# Side-chain edits in a minibinder against a Streptomyces gas vesicle protein

A tryptophan on a β-strand is the most distinctive residue of the site studied here, on a gas vesicle protein from Streptomyces. Its partner is a 73-residue minibinder. All structures and binding effects are computed, not measured, and may be mistaken.

Target: MPARDELLIDLIDHTEREGAGPRLTVITHGVVLTGRLTTHRTWAVSVADLLDDDSAPDEHFGEAFRREAAEPLARPPVFLHLHGCRLISGASSSPAAVGEYFRVPLDSVTAWSVR

Starting binder: SRVKKEETIEVEGHTLDVTLYENGTVTADDRSPAGRLPLNFASADNVIKFLRTFEPFSRDEAKVEDFDRKLRS

Backbone model:
Amino acid sequence: MPARDELLIDLIDHTEREGAGPRLTVITHGVVLTGRLTTHRTWAVSVADLLDDDSAPDEHFGEAFRREAAEPLARPPVFLHLHGCRLISGASSSPAAVGEYFRVPLDSVTAWSVR
Amino acid sequence: SRVKKEETIEVEGHTLDVTLYENGTVTADDRSPAGRLPLNFASADNVIKFLRTFEPFSRDEAKVEDFDRKLRS
């Protein structure tokens, strides 16, 4: 039986303890994505802040993400939480298909590299 | 982790050197110019999925199948 990717899980755990992680290249769903590994809390707060900036005064779309940020990270981790994401297409990267924030289910990761 | 097997696949001048470890994980090094770190895969299945997804490897199913057999033998 293939084991879980223990090295990637250790990296996620280290990132949660330290507050920030390295930039990764991740191959998922047939695409190549780069992004900096971050804590679930930092990711969710950042997404919430973006949603609040884009909302009308009486809209509170960020609240769900702020609630998620307050919860402990599920164990074992289910997602890579990434920011500063770029989609690599052909010979060059392009940010057009992927926003600043992305999370990737671990079971969808075909391969990964640091940097 | 201890190395279990090493295999190489080359398609259309692109070479991937693959190392399978005893714990079932895999690393791969493309023979690109300097600066790229090895790719990490959770399993041999993921390597084969990668080869079937990305050109040029995906264009030569016969080589991919031969490599799969060698990697798992």

The binder's fourth strand runs alongside that tryptophan, W112, with backbone hydrogen bonds from binder N40 to target W112 and from binder P38 to target S113. Binder F41 rests on target T110 and A111, while F50 and F54 meet the target's I27. Each design is made from, and compared with, the best so far, called the template. Edits always refer to the binder.

## 1. N40K+A42N

Predicted binding is much weaker with N40K+A42N, and no reliable complex emerges. In the template, N40 lies against the target's W112 and hydrogen-bonds to its backbone, while loop residue A42 touches target D5. Longer side chains may crowd this spot, though either edit could be responsible.

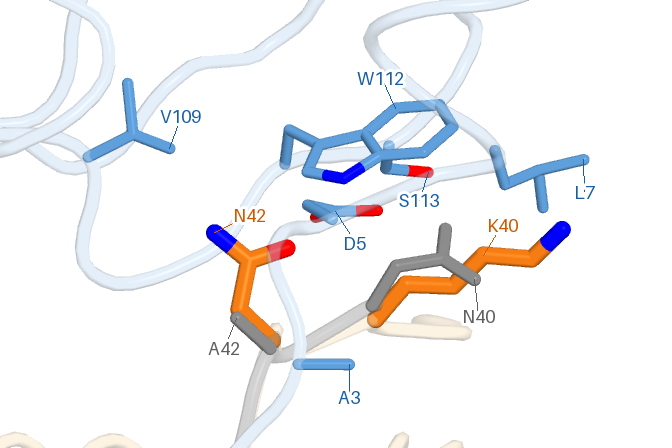
N40K+A42N overlaid on the template's pose near target D5 and W112, with old side chains gray, new ones orange and target residues blue. These views use one predicted model apiece and draw its polar contacts as dashes; a bond that most other predictions lack is treated as absent in the text.

## 2. P38L+F41K

P38L+F41K sharply decreases predicted affinity and leaves the binder's placement uncertain. It replaces the proline whose backbone bonds to target S113 and the ring covering target T110 and A111. A charged lysine is plausibly a poor cover for their methyl groups.

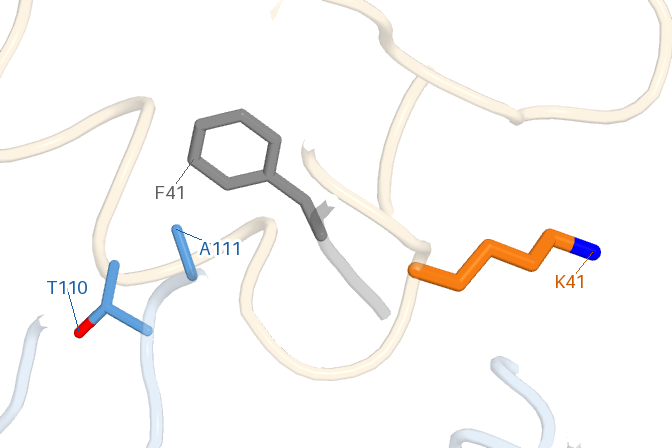
F41K overlaid on the template's pose beside target T110 and A111.

## 3. L37Q+F41Y+F50K

With L37Q+F41Y+F50K, predicted binding is far weaker. Binder L37 only grazed target S113 and R115, but F41 covered target T110 and A111, and helix residue F50 met target I27. All three positions become more polar, which may explain why no dependable arrangement is found.

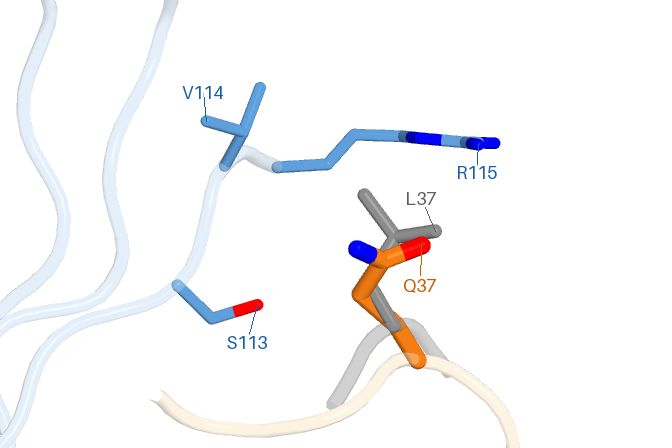
L37Q overlaid on the template's pose near target S113 and R115.

## 4. L37D+F41M

Predicted affinity decreases steeply for L37D+F41M, whose position on the target is unresolved. Methionine keeps position 41 nonpolar but lacks a flat face for target T110 and A111. Aspartate at 37 could in principle pair with target R115, yet it also removes a hydrophobic strand residue.

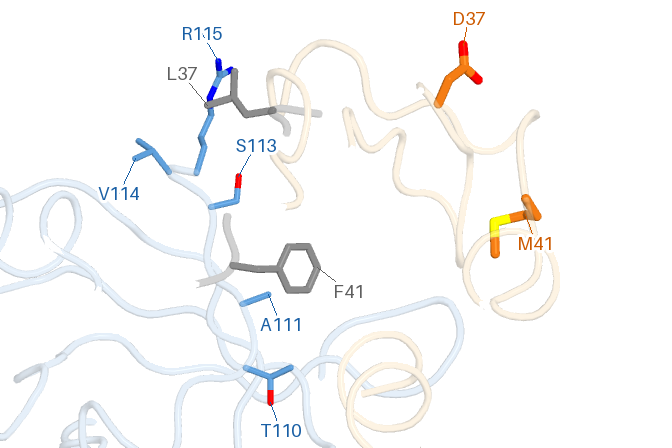
L37D+F41M overlaid on the template's pose near target T110, A111, S113 and R115.

## 5. F41Y+F54R

F41Y+F54R makes predicted binding much weaker, without a credible docking. It adds a hydroxyl to the ring over target T110 and A111 and puts a charge where F54 lay across target I27, G30 and V32. Either change could disfavor these largely nonpolar surfaces.

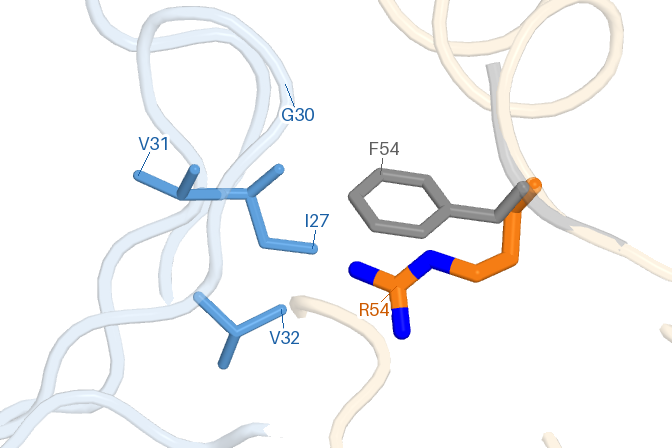
F54R overlaid on the template's pose near target I27, G30 and V32.

## 6. K49E+F54L

Predicted affinity is essentially unchanged by K49E+F54L, so the template stays. Where K49 only brushed target T110, the glutamate rests against it and forms a hydrogen bond. Binder R36 also gains a backbone bond to target R115. L54, however, keeps none of the phenylalanine's contacts, so gains and losses may cancel.

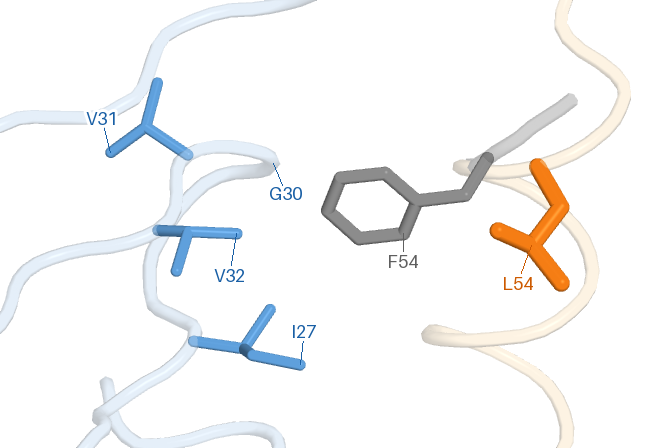
F54L beside target I27, G30 and V32.

## 7. N40L

N40L alone greatly decreases predicted affinity, and the complex is no longer well defined. Leucine is close to asparagine in size, but its side chain cannot hydrogen-bond. The position facing target W112 therefore seems to need more than hydrophobic bulk.

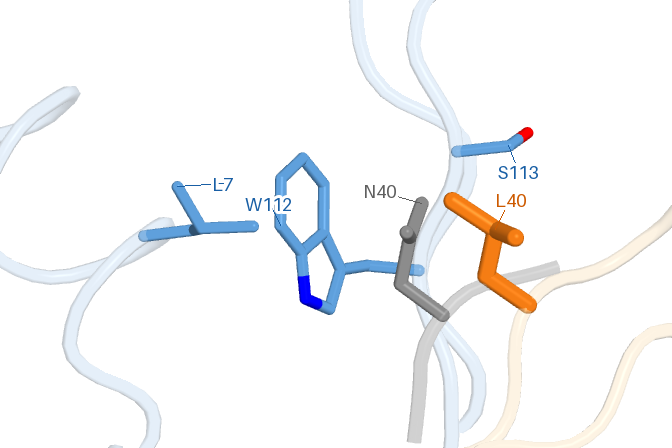
N40L beside target L7, W112 and S113.

## 8. E6V+N40H

Predicted binding is stronger with E6V+N40H, which becomes the template. H40 loses asparagine's additional bond to the backbone of target W112 but keeps the backbone pairing and side-chain contact. A flat, polar ring may suit this spot. Binder position 6 has no lasting target contact before or after, although valine could stabilize the first strand, so the credit cannot be assigned.

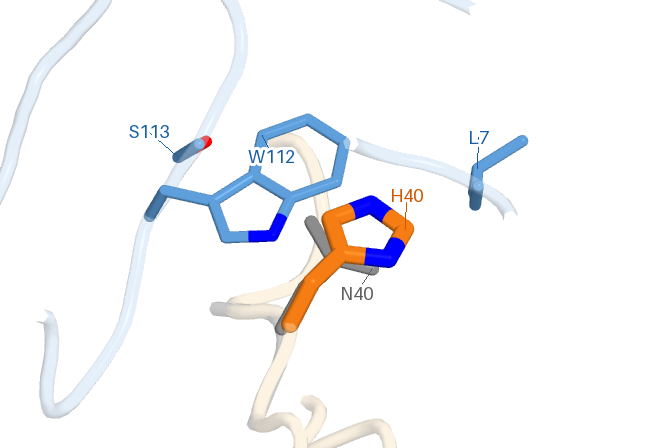
N40H beside target L7, W112 and S113.

## 9. P38V+H40W+F41H

For P38V+H40W+F41H, predicted affinity decreases greatly and no trustworthy complex forms. The edits replace the binder residues meeting target S113, W112 and A111, respectively. Tryptophan may be too large at 40, or histidine too polar at 41.

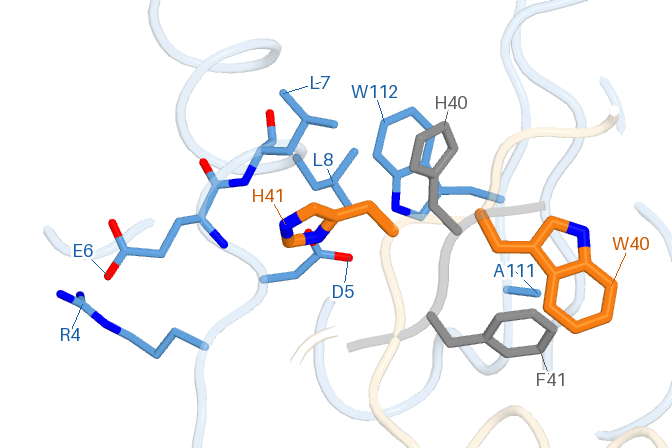
H40W+F41H overlaid on the template's pose near target L7, A111 and W112.

## 10. R36D+D45F

R36D+D45F gives much weaker predicted binding. Neither position 36, in the fourth strand, nor 45, in the helix, holds a persistent target contact before or after. The contacts leave this loss unexplained.

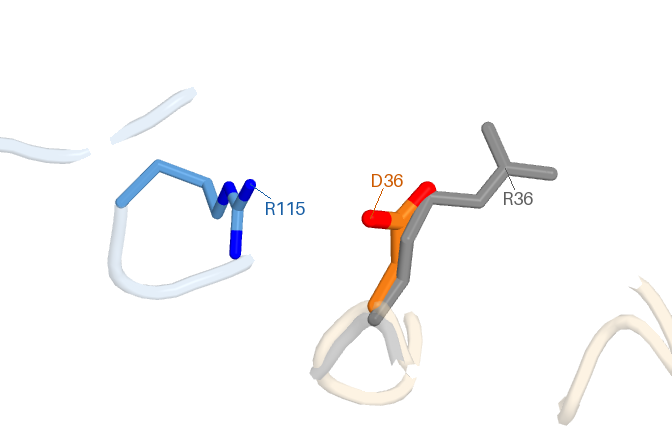
R36D with target R115.

## 11. D30Y+R36D+D45F

Predicted affinity increases with D30Y+R36D+D45F, and all three edits are carried forward. F45 now rests on target P2, a natural pairing of rings, and D36 lightly touches target R115. Binder L37, P38 and L39 gain contacts with target S113, R115 and A111, respectively, while L37 leaves target V114 and N46 leaves target T110.

Only D30Y separates this design from the previous one, so it makes the difference in this background. Y30, in the third strand, has no sustained target contact and presumably acts through the binder's own structure.

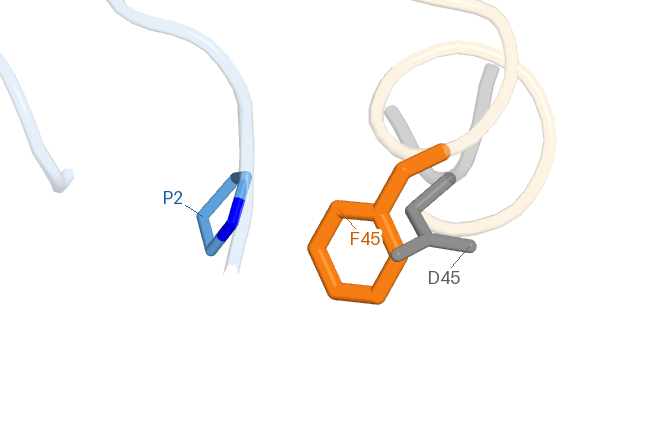
D45F beside target P2.

## 12. D36E+S43F+F45Q

Under D36E+S43F+F45Q, predicted binding is far weaker. E36 skims target R115 as D36 did. F43 lies against target A3 and R4, where serine only brushed A3, but Q45 lets go of target P2. The new loop contacts may be a poor exchange for the ring on the proline.

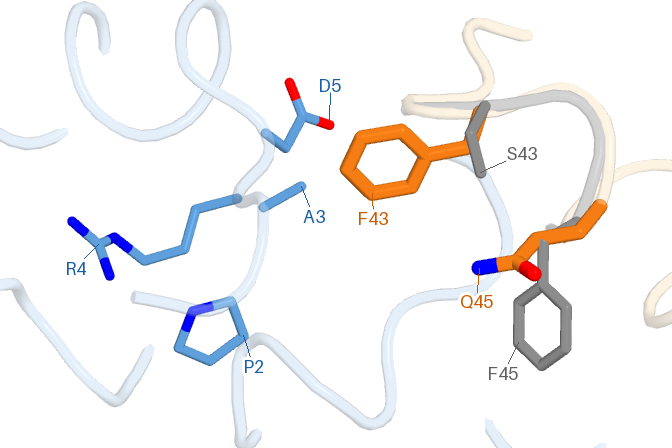
S43F+F45Q beside target P2, A3 and R4.

## 13. T53S

T53S causes a large decrease in predicted affinity. Both residues only graze target G30, but the neighboring binder F54 loses contact with target I27. The threonine's methyl group may help position the end of the helix and the loop beyond it.

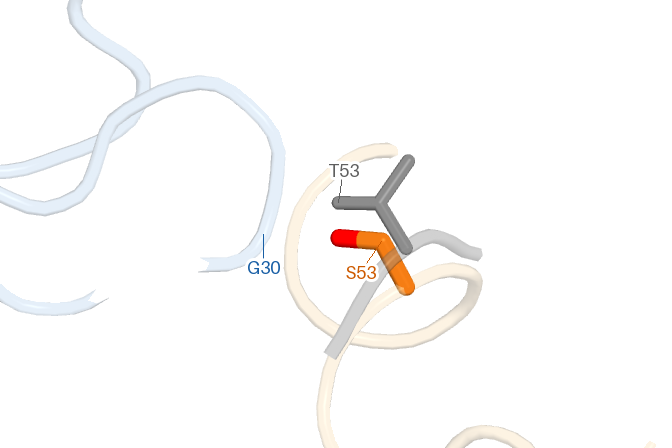
T53S beside target G30.

## 14. F54M

F54M yields stronger predicted binding and joins the template. Methionine keeps the contact with target G30 while giving up I27 and V32, so added contact does not explain the gain. Its flexible, unbranched chain may settle more easily against the glycine.

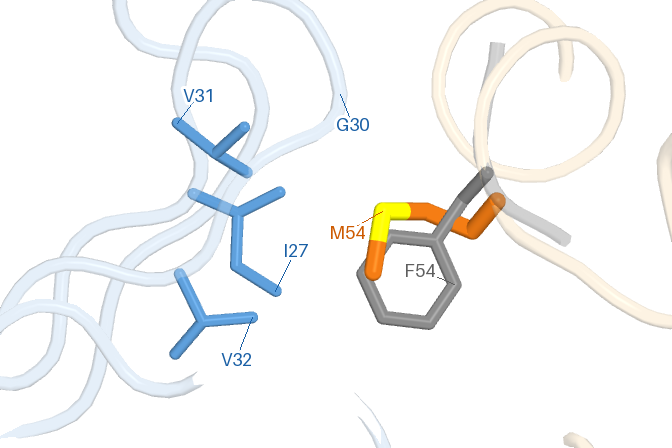
F54M beside target I27, G30 and V32.

## 15. D36Q+L37I+K49E

Predicted affinity decreases with D36Q+L37I+K49E. I37 keeps target S113 and adds T25, and E49 adds a hydrogen bond to the lysine's existing contact with target T110. Q36 loses the light touch on target R115. Removing a negative charge near that arginine may matter, but the edits are not separated.

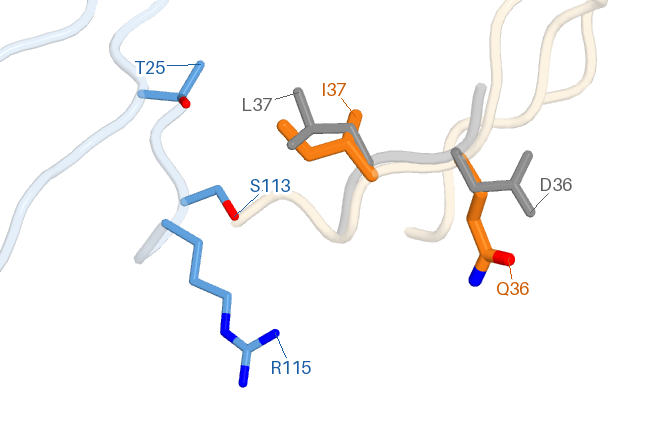
L37I+D36Q near target T25, S113 and R115.

## 16. D36T+H40R+A42E

D36T+H40R+A42E leaves predicted binding much weaker and the docking indeterminate. In this template, H40 hydrogen-bonds to target D5 and nestles against L7 and W112, a fit that arginine may not reproduce. Glutamate at 42 could be repelled by the same D5, and T36 removes the charge near target R115.

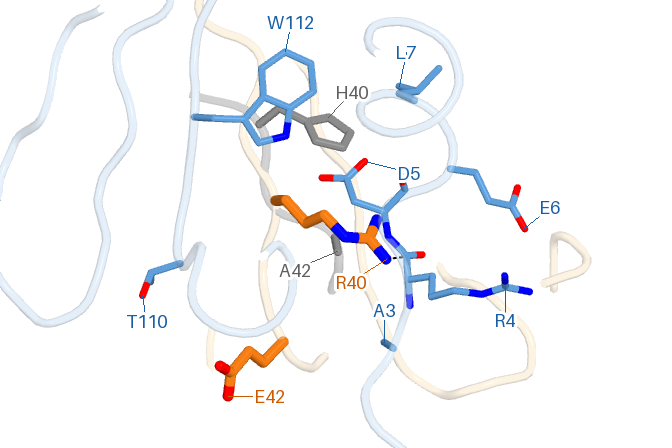
H40R+A42E overlaid on the template's pose near target D5, L7 and W112.

## 17. A42Q+K49M+F50R

Predicted affinity decreases sharply with A42Q+K49M+F50R, and no convincing placement is obtained. The replaced residues touched target D5, T110 and I27, respectively. Arginine seems an unsuitable partner for isoleucine, and glutamine may crowd the aspartate.

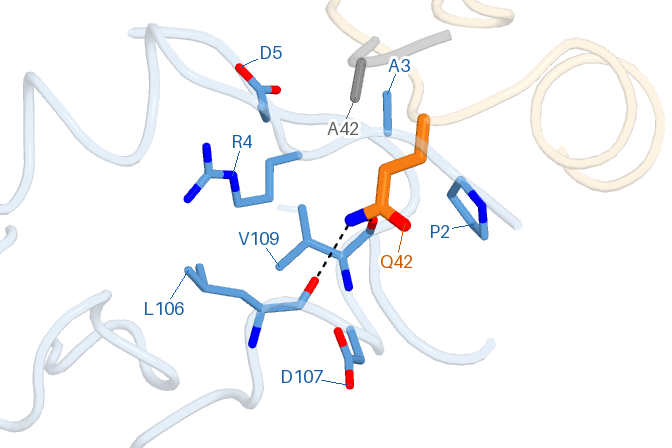
A42Q overlaid on the template's pose near target A3, R4 and D5.

## What the target favors

The best design overall is design 14, which carries E6V+D30Y+R36D+N40H+D45F+F54M. Its interface is modelled with confidence, and its predicted binding is much stronger than that of the starting binder.

Final binder: SRVKKVETIEVEGHTLDVTLYENGTVTADYRSPAGDLPLHFASAFNVIKFLRTMEPFSRDEAKVEDFDRKLRS

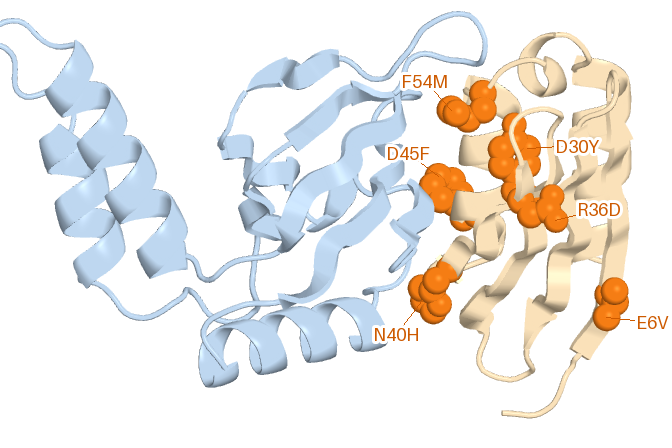
The final complex, with the target pale blue, the binder pale orange and side chains that differ from the start as orange spheres.

The predictions favor a binder strand paired with the target's, through backbone bonds from position 40 to target W112 and from 38 to target S113. Position 40 suits a compact polar side chain: asparagine serves, and the final histidine also reaches target D5 and L7.

Nonpolar contacts surround this pairing. Binder F41 covers target T110 and A111, L39 and F50 meet target I27, F45 meets target P2, and M54 meets target G30. The small A42 sits against target D5. Every design replacing F41, A42 or F50 has much weaker predicted binding, although each also carries other edits.

The clearest things to avoid are leucine at 40 and serine at 53, each unfavorable in the predictions on its own. Charges facing the nonpolar patches are also suspect. Extra contacts do not guarantee higher predicted affinity, and a binder residue that makes none, such as Y30, can still matter.